The target is UPF0235 protein Sfum_4080, from Bacteria.

Target sequence: MGLMKSGSFLRAGEGGTLLDVYLQPRASKNEWAGMHQGCLKIRLTAPPVEGEANKECVKFLAGAFGVSRSDVEIIRGHKSRRKTILIRNSTPEILRAVLLETGVL

Starting binder sequence: MTPQERRDRRRAEAYLELVEAFAREFAETRNPHIRAAIIHLLEIRLRYAERSPDPDLQRLALRIREVLRRLAEILRAEQ

A model of the two together, with the target as the first chain:
């Protein structure tokens, strides 16, 4: 399976990499949870309140990919569980490799 | 073959595809964070692959060593 194949959830974007995620709030811990409808699923402990879940999503992604929180921006879906995230200082290949190392993929 | 060995083989195949892309990205970017991430990821995978007797992992290790040498030459040429 090639990491270079155009996947809908992980692709080049302006200034970095675009990542499509689906958030599941009120989980027992923050963790990757496979795929949901073409998005990378993330369980978060935050309540399903827009500001809280969004903050925790940014924090989780920054930690997972080793970038600062200022490098992680929600581009679309601020009020939706389905979000598009821009991750600066990254490429799709780097993020795919990180996901492979963590066992998500 | 154990379940872990089967997963490692699939990961090795995925990493073979990444190796050429990483070399290209390294040569094209001016972003030091991306360059450092590429080297770090390659070095981690090399250390893992070179310790395995699996022929696919040994092939991956050889490919990564070749790429790391190329990246070093790119850095030297830019000095």
């Amino acid at each position: 399976m090639g990491l270079m194949k155009s996947g809908s959830f992980l692709r080049a974007g302006e200034g970095g990499t675009l990542l499509d995620v689906y958030l599941q709030p009120r989980a027992s811990k923050n963790e990757w949870a496979g795929m949901h409808q073409g998005c990378l699923k993330i369980r978060l402990t935050a309540p399903p309140v827009e500001g809280e879940a969004n903050k925790e999503c940014v924090k989780f992604l920054a930690g997972a990919f080793g970038v600062s929180r200022s490098d992680v921006e929600i581009i679309r879906g601020h009020k939706s569980r389905r979000k598009t995230i821009l991750i600066r200082n990254s490429t799709p290949e780097i993020l795919r490799a990180v996901l492979l190392e963590t066992g998500v993929l | 073959m154990t379940p872990q060995e089967r997963r490692d083989r699939r990961r090795a195949e995925a990493y073979l595809e990444l190796v050429e892309a990483f070399a290209r990205e390294f040569a094209e970017t001016r972003n030091p964070h991306i360059r450092a991430a590429i080297i770090h990821l390659l070095e981690i995978r090399l250390r893992y692959a070179e310790r395995s007797p699996d022929p696919d992992l040994q092939r991956l290790a050889l490919r990564i060593r070749e790429v790391l040498r190329r990246l070093a030459e790119i850095l030297r040429a830019e000095q």

All structures and binding outcomes described here were predicted by computation, and none was measured.

## Step 1: Ala21

Changing alanine 21 to valine, in the binder's first helix, left the ranking about level. Ala21 had only grazed target Glu93, whereas valine rested against target Ala97 in a shifted pose. Neighboring binder residues traded contacts, perhaps balancing gains against losses. The starting design remained the running best.

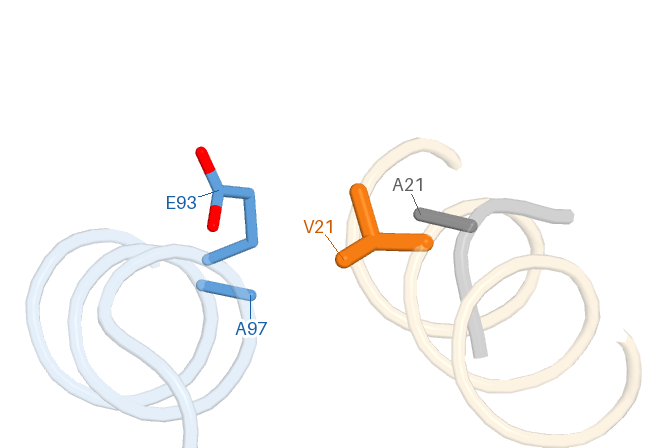
Alanine 21 to valine near target Glu93 and Ala97, with the old binder laid onto the new pose (old side chain gray, new one orange, target residues blue). Dashes in these pictures mark polar contacts in a single prediction; the text goes by what most predictions agree on, which may be fewer bonds.

## Step 2: Asp54

With aspartate 54 changed to tyrosine in a binder loop, the design ranked far worse and was dropped. Asp54 had no stable contact with the target, yet the variant could not be placed reliably. The contacts do not explain this.

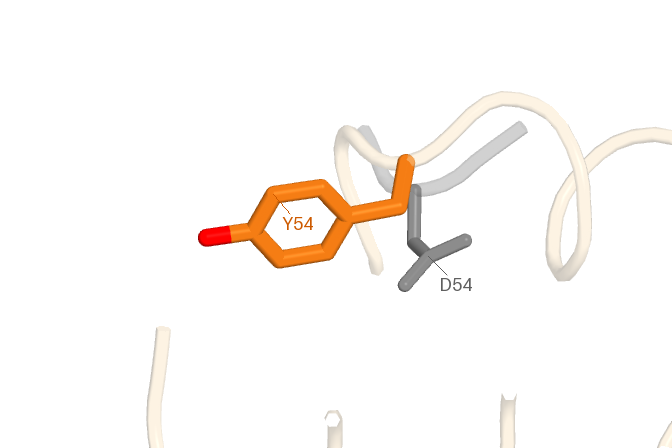
Aspartate 54 to tyrosine, overlaid on the earlier pose, with no target residue nearby.

## Step 3: Arg45

Arginine 45 to alanine, in the second helix, was far inferior by the score and was discarded. Arg45 had formed a salt bridge with target Glu101. Alanine has neither the reach nor the charge for that, and no dependable pose emerged, suggesting that the pairing helped anchor the binder.

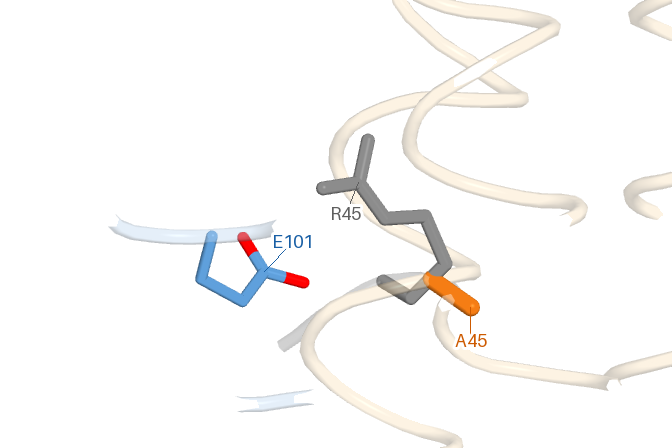
Arginine 45 to alanine beside target Glu101, overlaid on the earlier pose.

## Step 4: Ala21 and Ala37

Alanine 21 to valine plus alanine 37 to histidine ranked far better, becoming the running best. The pose shifted, and Val21 again met target Ala97. In the second helix, Ala37 had leaned on target Ile94; histidine instead lay against target Val67 and hydrogen-bonded to target Ser90 and the Phe65 backbone.

Since valine alone had made little difference, the gain probably came from histidine, whose polar ring can reach partners that a methyl group cannot. It may still have needed valine's help.

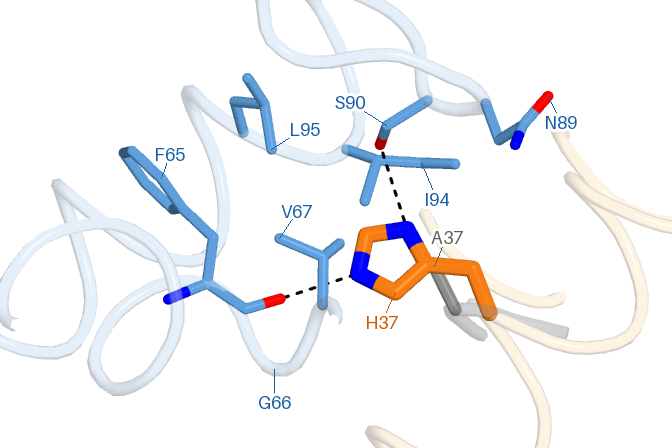
Alanine 37 to histidine near target Phe65, Val67, Ser90 and Ile94, with the old binder laid onto the new pose.

## Step 5: Glu28, Leu71 and Ile74

Glutamate 28 to alanine in the first helix, with leucine 71 to methionine and isoleucine 74 to arginine in the third, ranked higher. All three were carried forward. None of these positions steadily touched the target before or after, so the contacts offer no explanation.

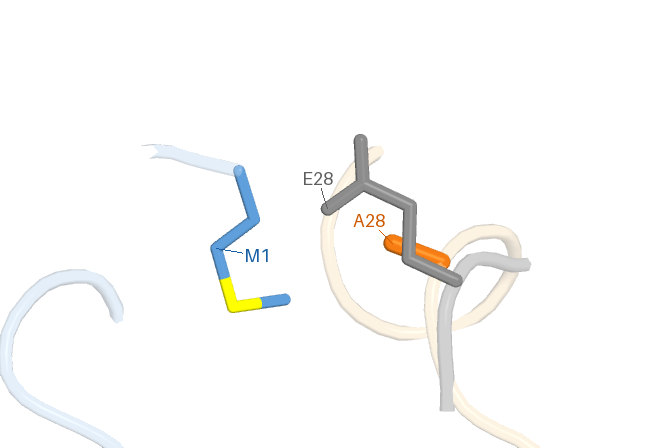
Glutamate 28 to alanine, shown with target Met1.

## Step 6: Glu25

The design ranked far lower after glutamate 25 to alanine in the first helix, so the edit was dropped. Glu25 had hydrogen-bonded to target Thr91 and lain against Glu93 and Ile94. Alanine kept only the Ile94 contact, while binder Phe22 lost its own. The longer, polar side chain seemed to help seat this helix.

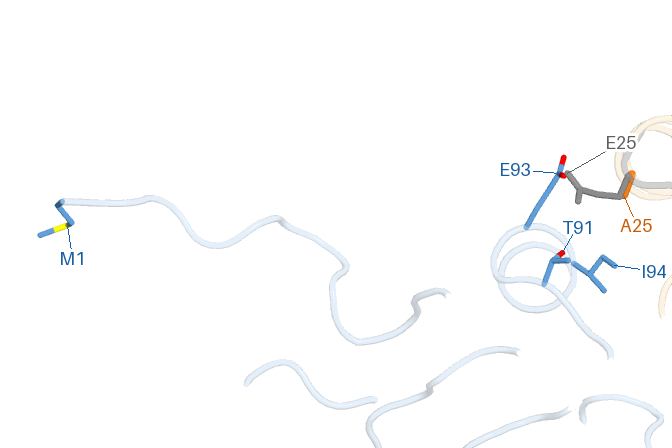
Glutamate 25 to alanine beside target Thr91, Glu93 and Ile94.

## Step 7: Phe22, Ala28 and Arg45

Phenylalanine 22 to valine, alanine 28 to valine and arginine 45 to glutamate together ranked far worse and were not kept. No reliable pose was found. Glutamate would be expected to repel target Glu101, and the shorter Val22 might fall short of target Ile94, but neither effect was isolated.

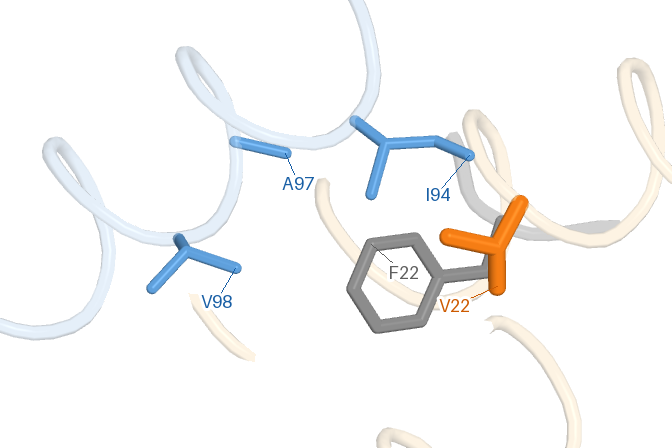
Phenylalanine 22 to valine near target Ile94, Ala97 and Val98.

## Step 8: Glu25 and Arg45

Pairing glutamate 25 to tyrosine with arginine 45 to leucine was far inferior by the score, leaving the running best unchanged. The binder's placement became uncertain. Leucine cannot form the salt bridge to target Glu101, and tyrosine may have been too bulky beside target Thr91.

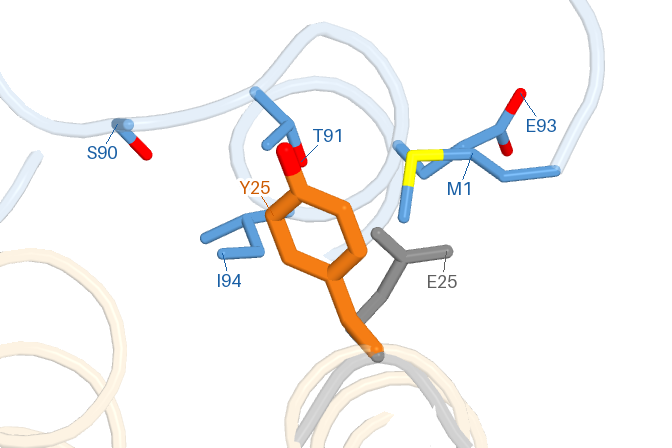
Glutamate 25 to tyrosine near target Thr91, Glu93 and Ile94, overlaid on the earlier pose.

## Step 9: Phe22 and Ala28

Two first-helix edits, phenylalanine 22 to tryptophan and alanine 28 to leucine, ranked far lower and were discarded. Phe22 had touched target Ile94. Tryptophan kept that contact, hydrogen-bonded to the same residue's backbone and reached target Ala97 and Val98, while binder Val21 lost Ala97. Position 28 stayed off the interface. The larger ring may have crowded its neighbors, though leucine could also have been responsible.

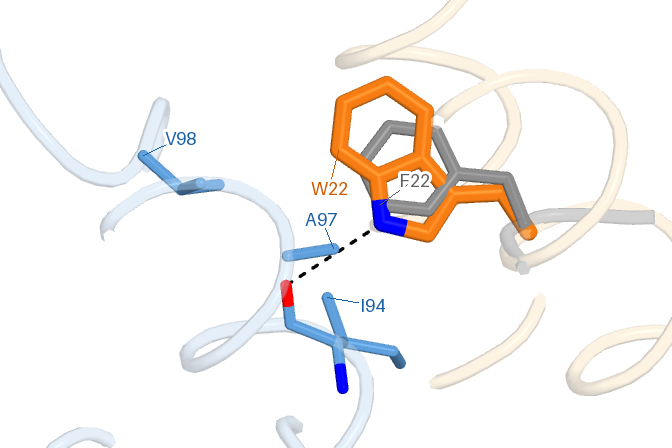
Phenylalanine 22 to tryptophan beside target Ile94, Ala97 and Val98.

## Step 10: Leu18 and Glu25

Leucine 18 to isoleucine with glutamate 25 to glycine, both in the first helix, ranked far worse and was set aside. Position 18 kept target Ala97 but exchanged Glu101 for Leu100. Glycine lost the bond to target Thr91 and only brushed Ile94, and binder His37 lost its bond to target Ser90. Glycine's flexibility may also have loosened the helix.

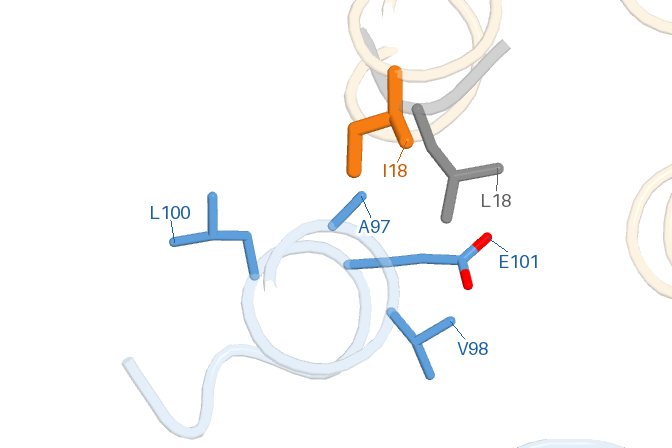
Leucine 18 to isoleucine among target Ala97, Val98, Leu100 and Glu101.

## Step 11: Val21 and His33

Reverting valine 21 to alanine while changing histidine 33 to threonine, in the second helix, gave a far lower ranking, and neither edit was kept. Threonine preserved the contact with target Asn89, but alanine scarcely reached target Ala97. Binder His37 also lost its bond to target Ser90, hinting that the effects spread beyond the edited positions.

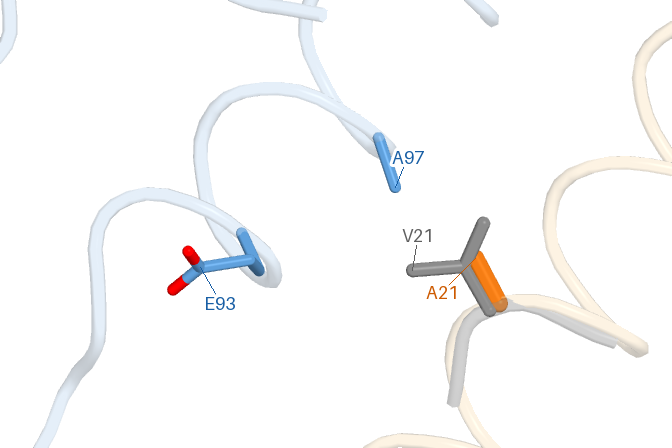
Valine 21 to alanine near target Glu93 and Ala97.

## Step 12: Tyr15, Glu25 and Ile38

Tyrosine 15 to phenylalanine, glutamate 25 to arginine and isoleucine 38 to tryptophan ranked far worse as a set and were dropped. First-helix Tyr15 had contacted target Glu101, while Glu25 and second-helix Ile38 both met target Ile94. No convincing pose remained, possibly because arginine and tryptophan overfilled that space.

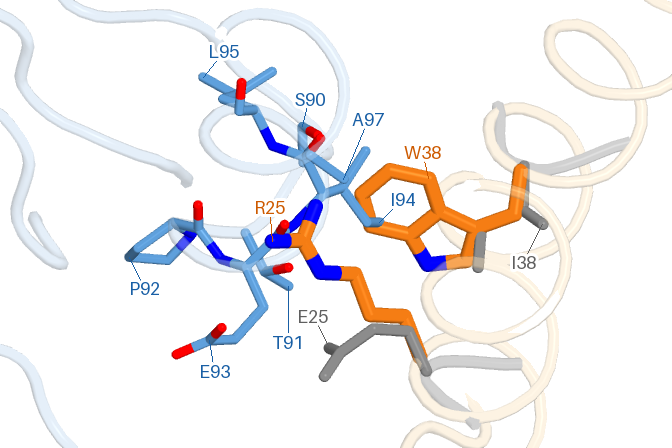
Glutamate 25 to arginine and isoleucine 38 to tryptophan near target Thr91, Glu93 and Ile94, overlaid on the earlier pose.

## Step 13: Leu18 and Glu25

By the score, leucine 18 to valine plus glutamate 25 to tyrosine was far inferior, so the running best stood. The pose was unreliable even with Arg45 intact. Valine may have been too short to span target Ala97 and Glu101, and tyrosine may have disrupted the bond to target Thr91.

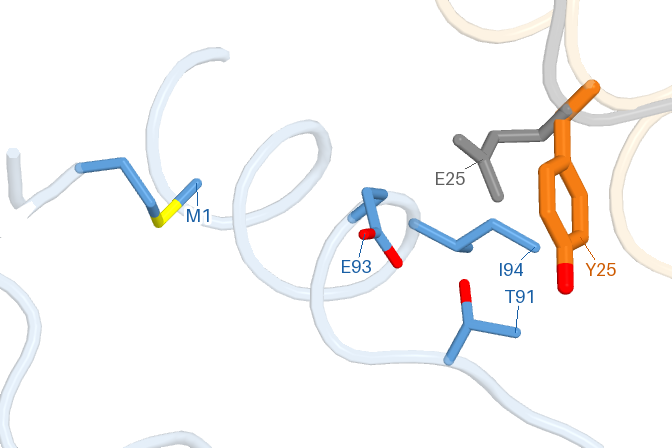
Glutamate 25 to tyrosine beside target Thr91, Glu93 and Ile94.

## Step 14: His37

Histidine 37 to alanine ranked far lower, and histidine stayed. Alanine gave up the hydrogen bonds to target Phe65 and Ser90 and the contact with Val67, merely skimming Gly66 and Asn89. Binder Leu41 picked up target Phe65 and Gly66 without making up the difference. This single reversal supported histidine's role in step 4.

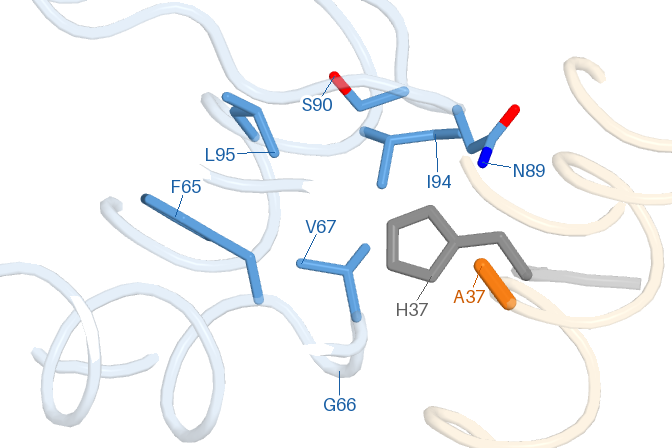
Histidine 37 to alanine near target Phe65, Gly66, Val67, Asn89 and Ser90.

## Step 15: Leu60

Leucine 60 to alanine, in the third helix, was superior by the score and joined the running best. Neither side chain had a lasting contact with the target, so the interface contacts do not account for the gain.

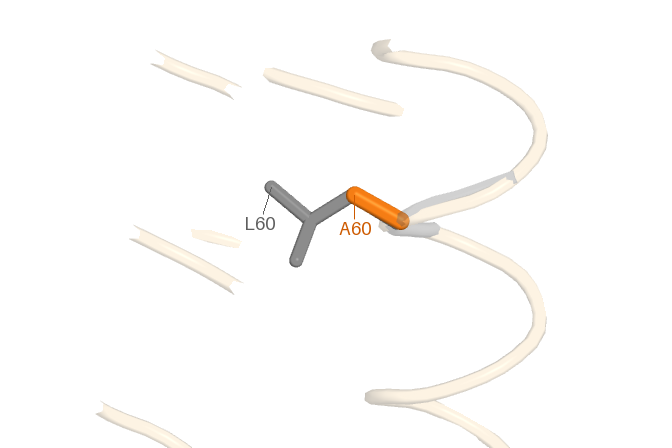
Leucine 60 to alanine, with no target residue close enough to draw.

## Step 16: Leu16, Val21 and Glu25

Along the first helix, leucine 16 to arginine, valine 21 to alanine and glutamate 25 to glutamine together ranked far worse and were discarded. Glutamine kept the bond to target Thr91 and removed a negative charge near target Glu93, which evidently was not enough. Ala21 hardly touched target Ala97, binder Arg45 lost its packing against target Glu101, and position 16 remained off the interface. No single edit could be blamed.

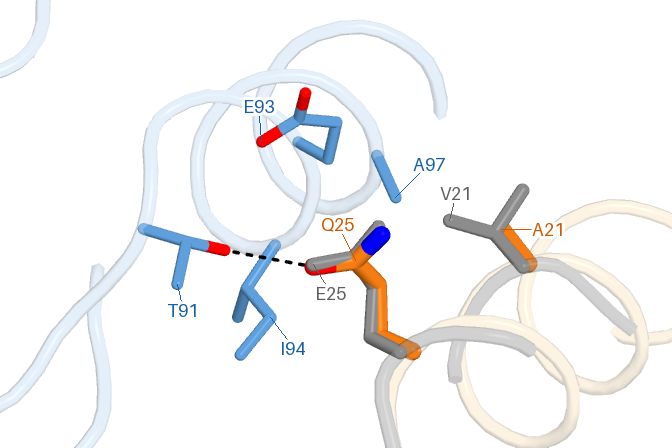
Glutamate 25 to glutamine and valine 21 to alanine near target Thr91, Glu93, Ile94 and Ala97.

## Step 17: Ala14, Ile34 and Ile38

Combining alanine 14 to valine, isoleucine 34 to glutamate and isoleucine 38 to leucine ranked far lower, and none was retained. First-helix Ala14 had sat against target Glu101, while second-helix Ile34 met target Asn89 and Thr91, and binder Ile38 met Ile94. The variant had no trustworthy pose, perhaps because burying a charge at position 34 was costly.

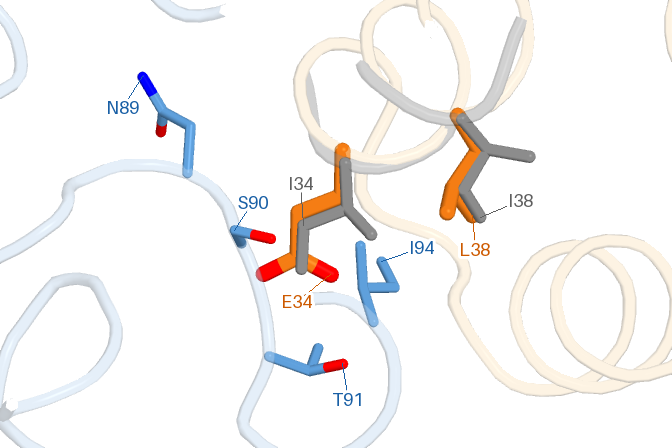
Isoleucine 34 to glutamate and isoleucine 38 to leucine near target Asn89, Thr91 and Ile94, overlaid on the earlier pose.

## Step 18: Tyr15, His37 and Arg45

Tyrosine 15 to asparagine, histidine 37 to valine and arginine 45 to phenylalanine made a design far inferior by the score, which was dropped. It could not be placed with confidence. Valine cannot supply histidine's hydrogen bonds, nor phenylalanine the salt bridge to target Glu101, so both anchors were probably lost.

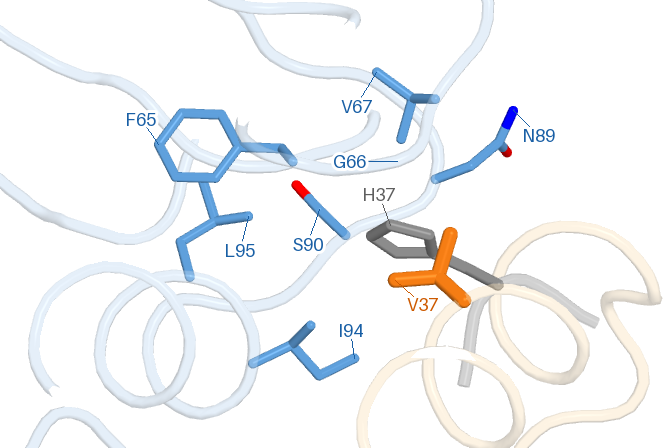
Histidine 37 to valine near target Phe65, Val67 and Ser90.

## Step 19: Ile34

Isoleucine 34 to phenylalanine ranked worse and was not kept. The ring retained target Asn89 and Thr91 and added Ser90, but binder Glu25 lost its hydrogen bond to Thr91. The extra bulk may have disturbed that neighboring bond.

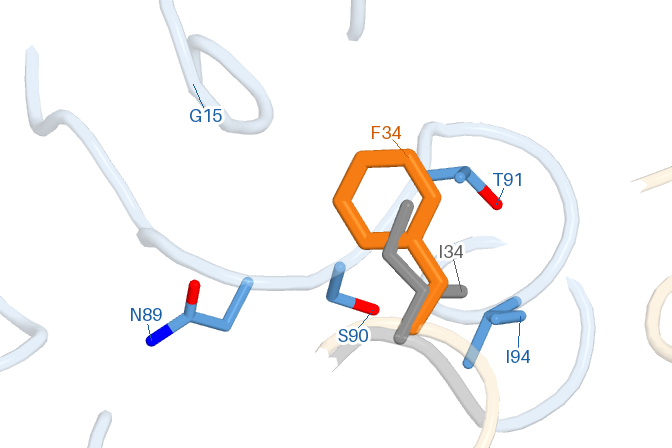
Isoleucine 34 to phenylalanine beside target Asn89, Ser90, Thr91 and Ile94.

## What the predictions favor

The overall best came from step 15 and ranked far better than the start, with a confidently predicted interface. It carried Val21 and His37 at the interface, plus Ala28, Ala60, Met71 and Arg74 outside it.

Final binder sequence: MTPQERRDRRRAEAYLELVEVFAREFAATRNPHIRAHIIHLLEIRLRYAERSPDPDLQRAALRIREVLRRMAERLRAEQ

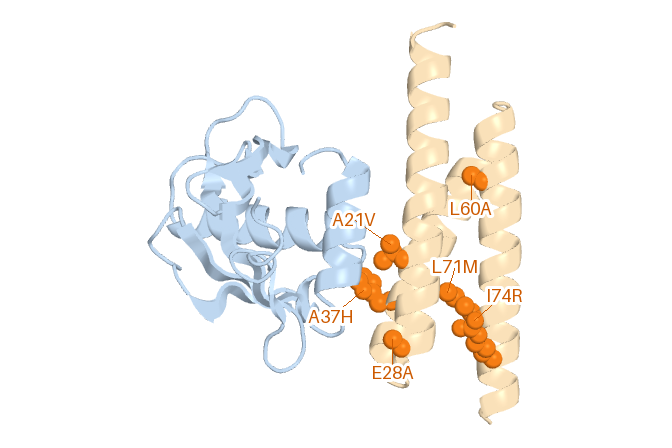
The final complex, with the target pale blue, the binder pale orange and side chains that differ from the start as orange spheres.

The predictions favor three polar anchors on the binder, each supported by a single edit to alanine: His37 for target Ser90 and the Phe65 backbone, Glu25 for target Thr91, and positively charged Arg45 for target Glu101.

Around these, they favor closely fitting, mostly nonpolar side chains, although that evidence came largely from combined edits. Binder Phe22 and Ile38 covered target Ile94, Leu18 and Val21 covered target Ala97, and Ala14 and Tyr15 lay against target Glu101. Beside target Asn89 and Thr91, isoleucine was preferred to phenylalanine at binder position 34.

The predictions argue against trimming the anchors, putting tyrosine in place of binder Asp54, or adding large rings merely to gain contacts, since new contacts could come at the expense of existing ones.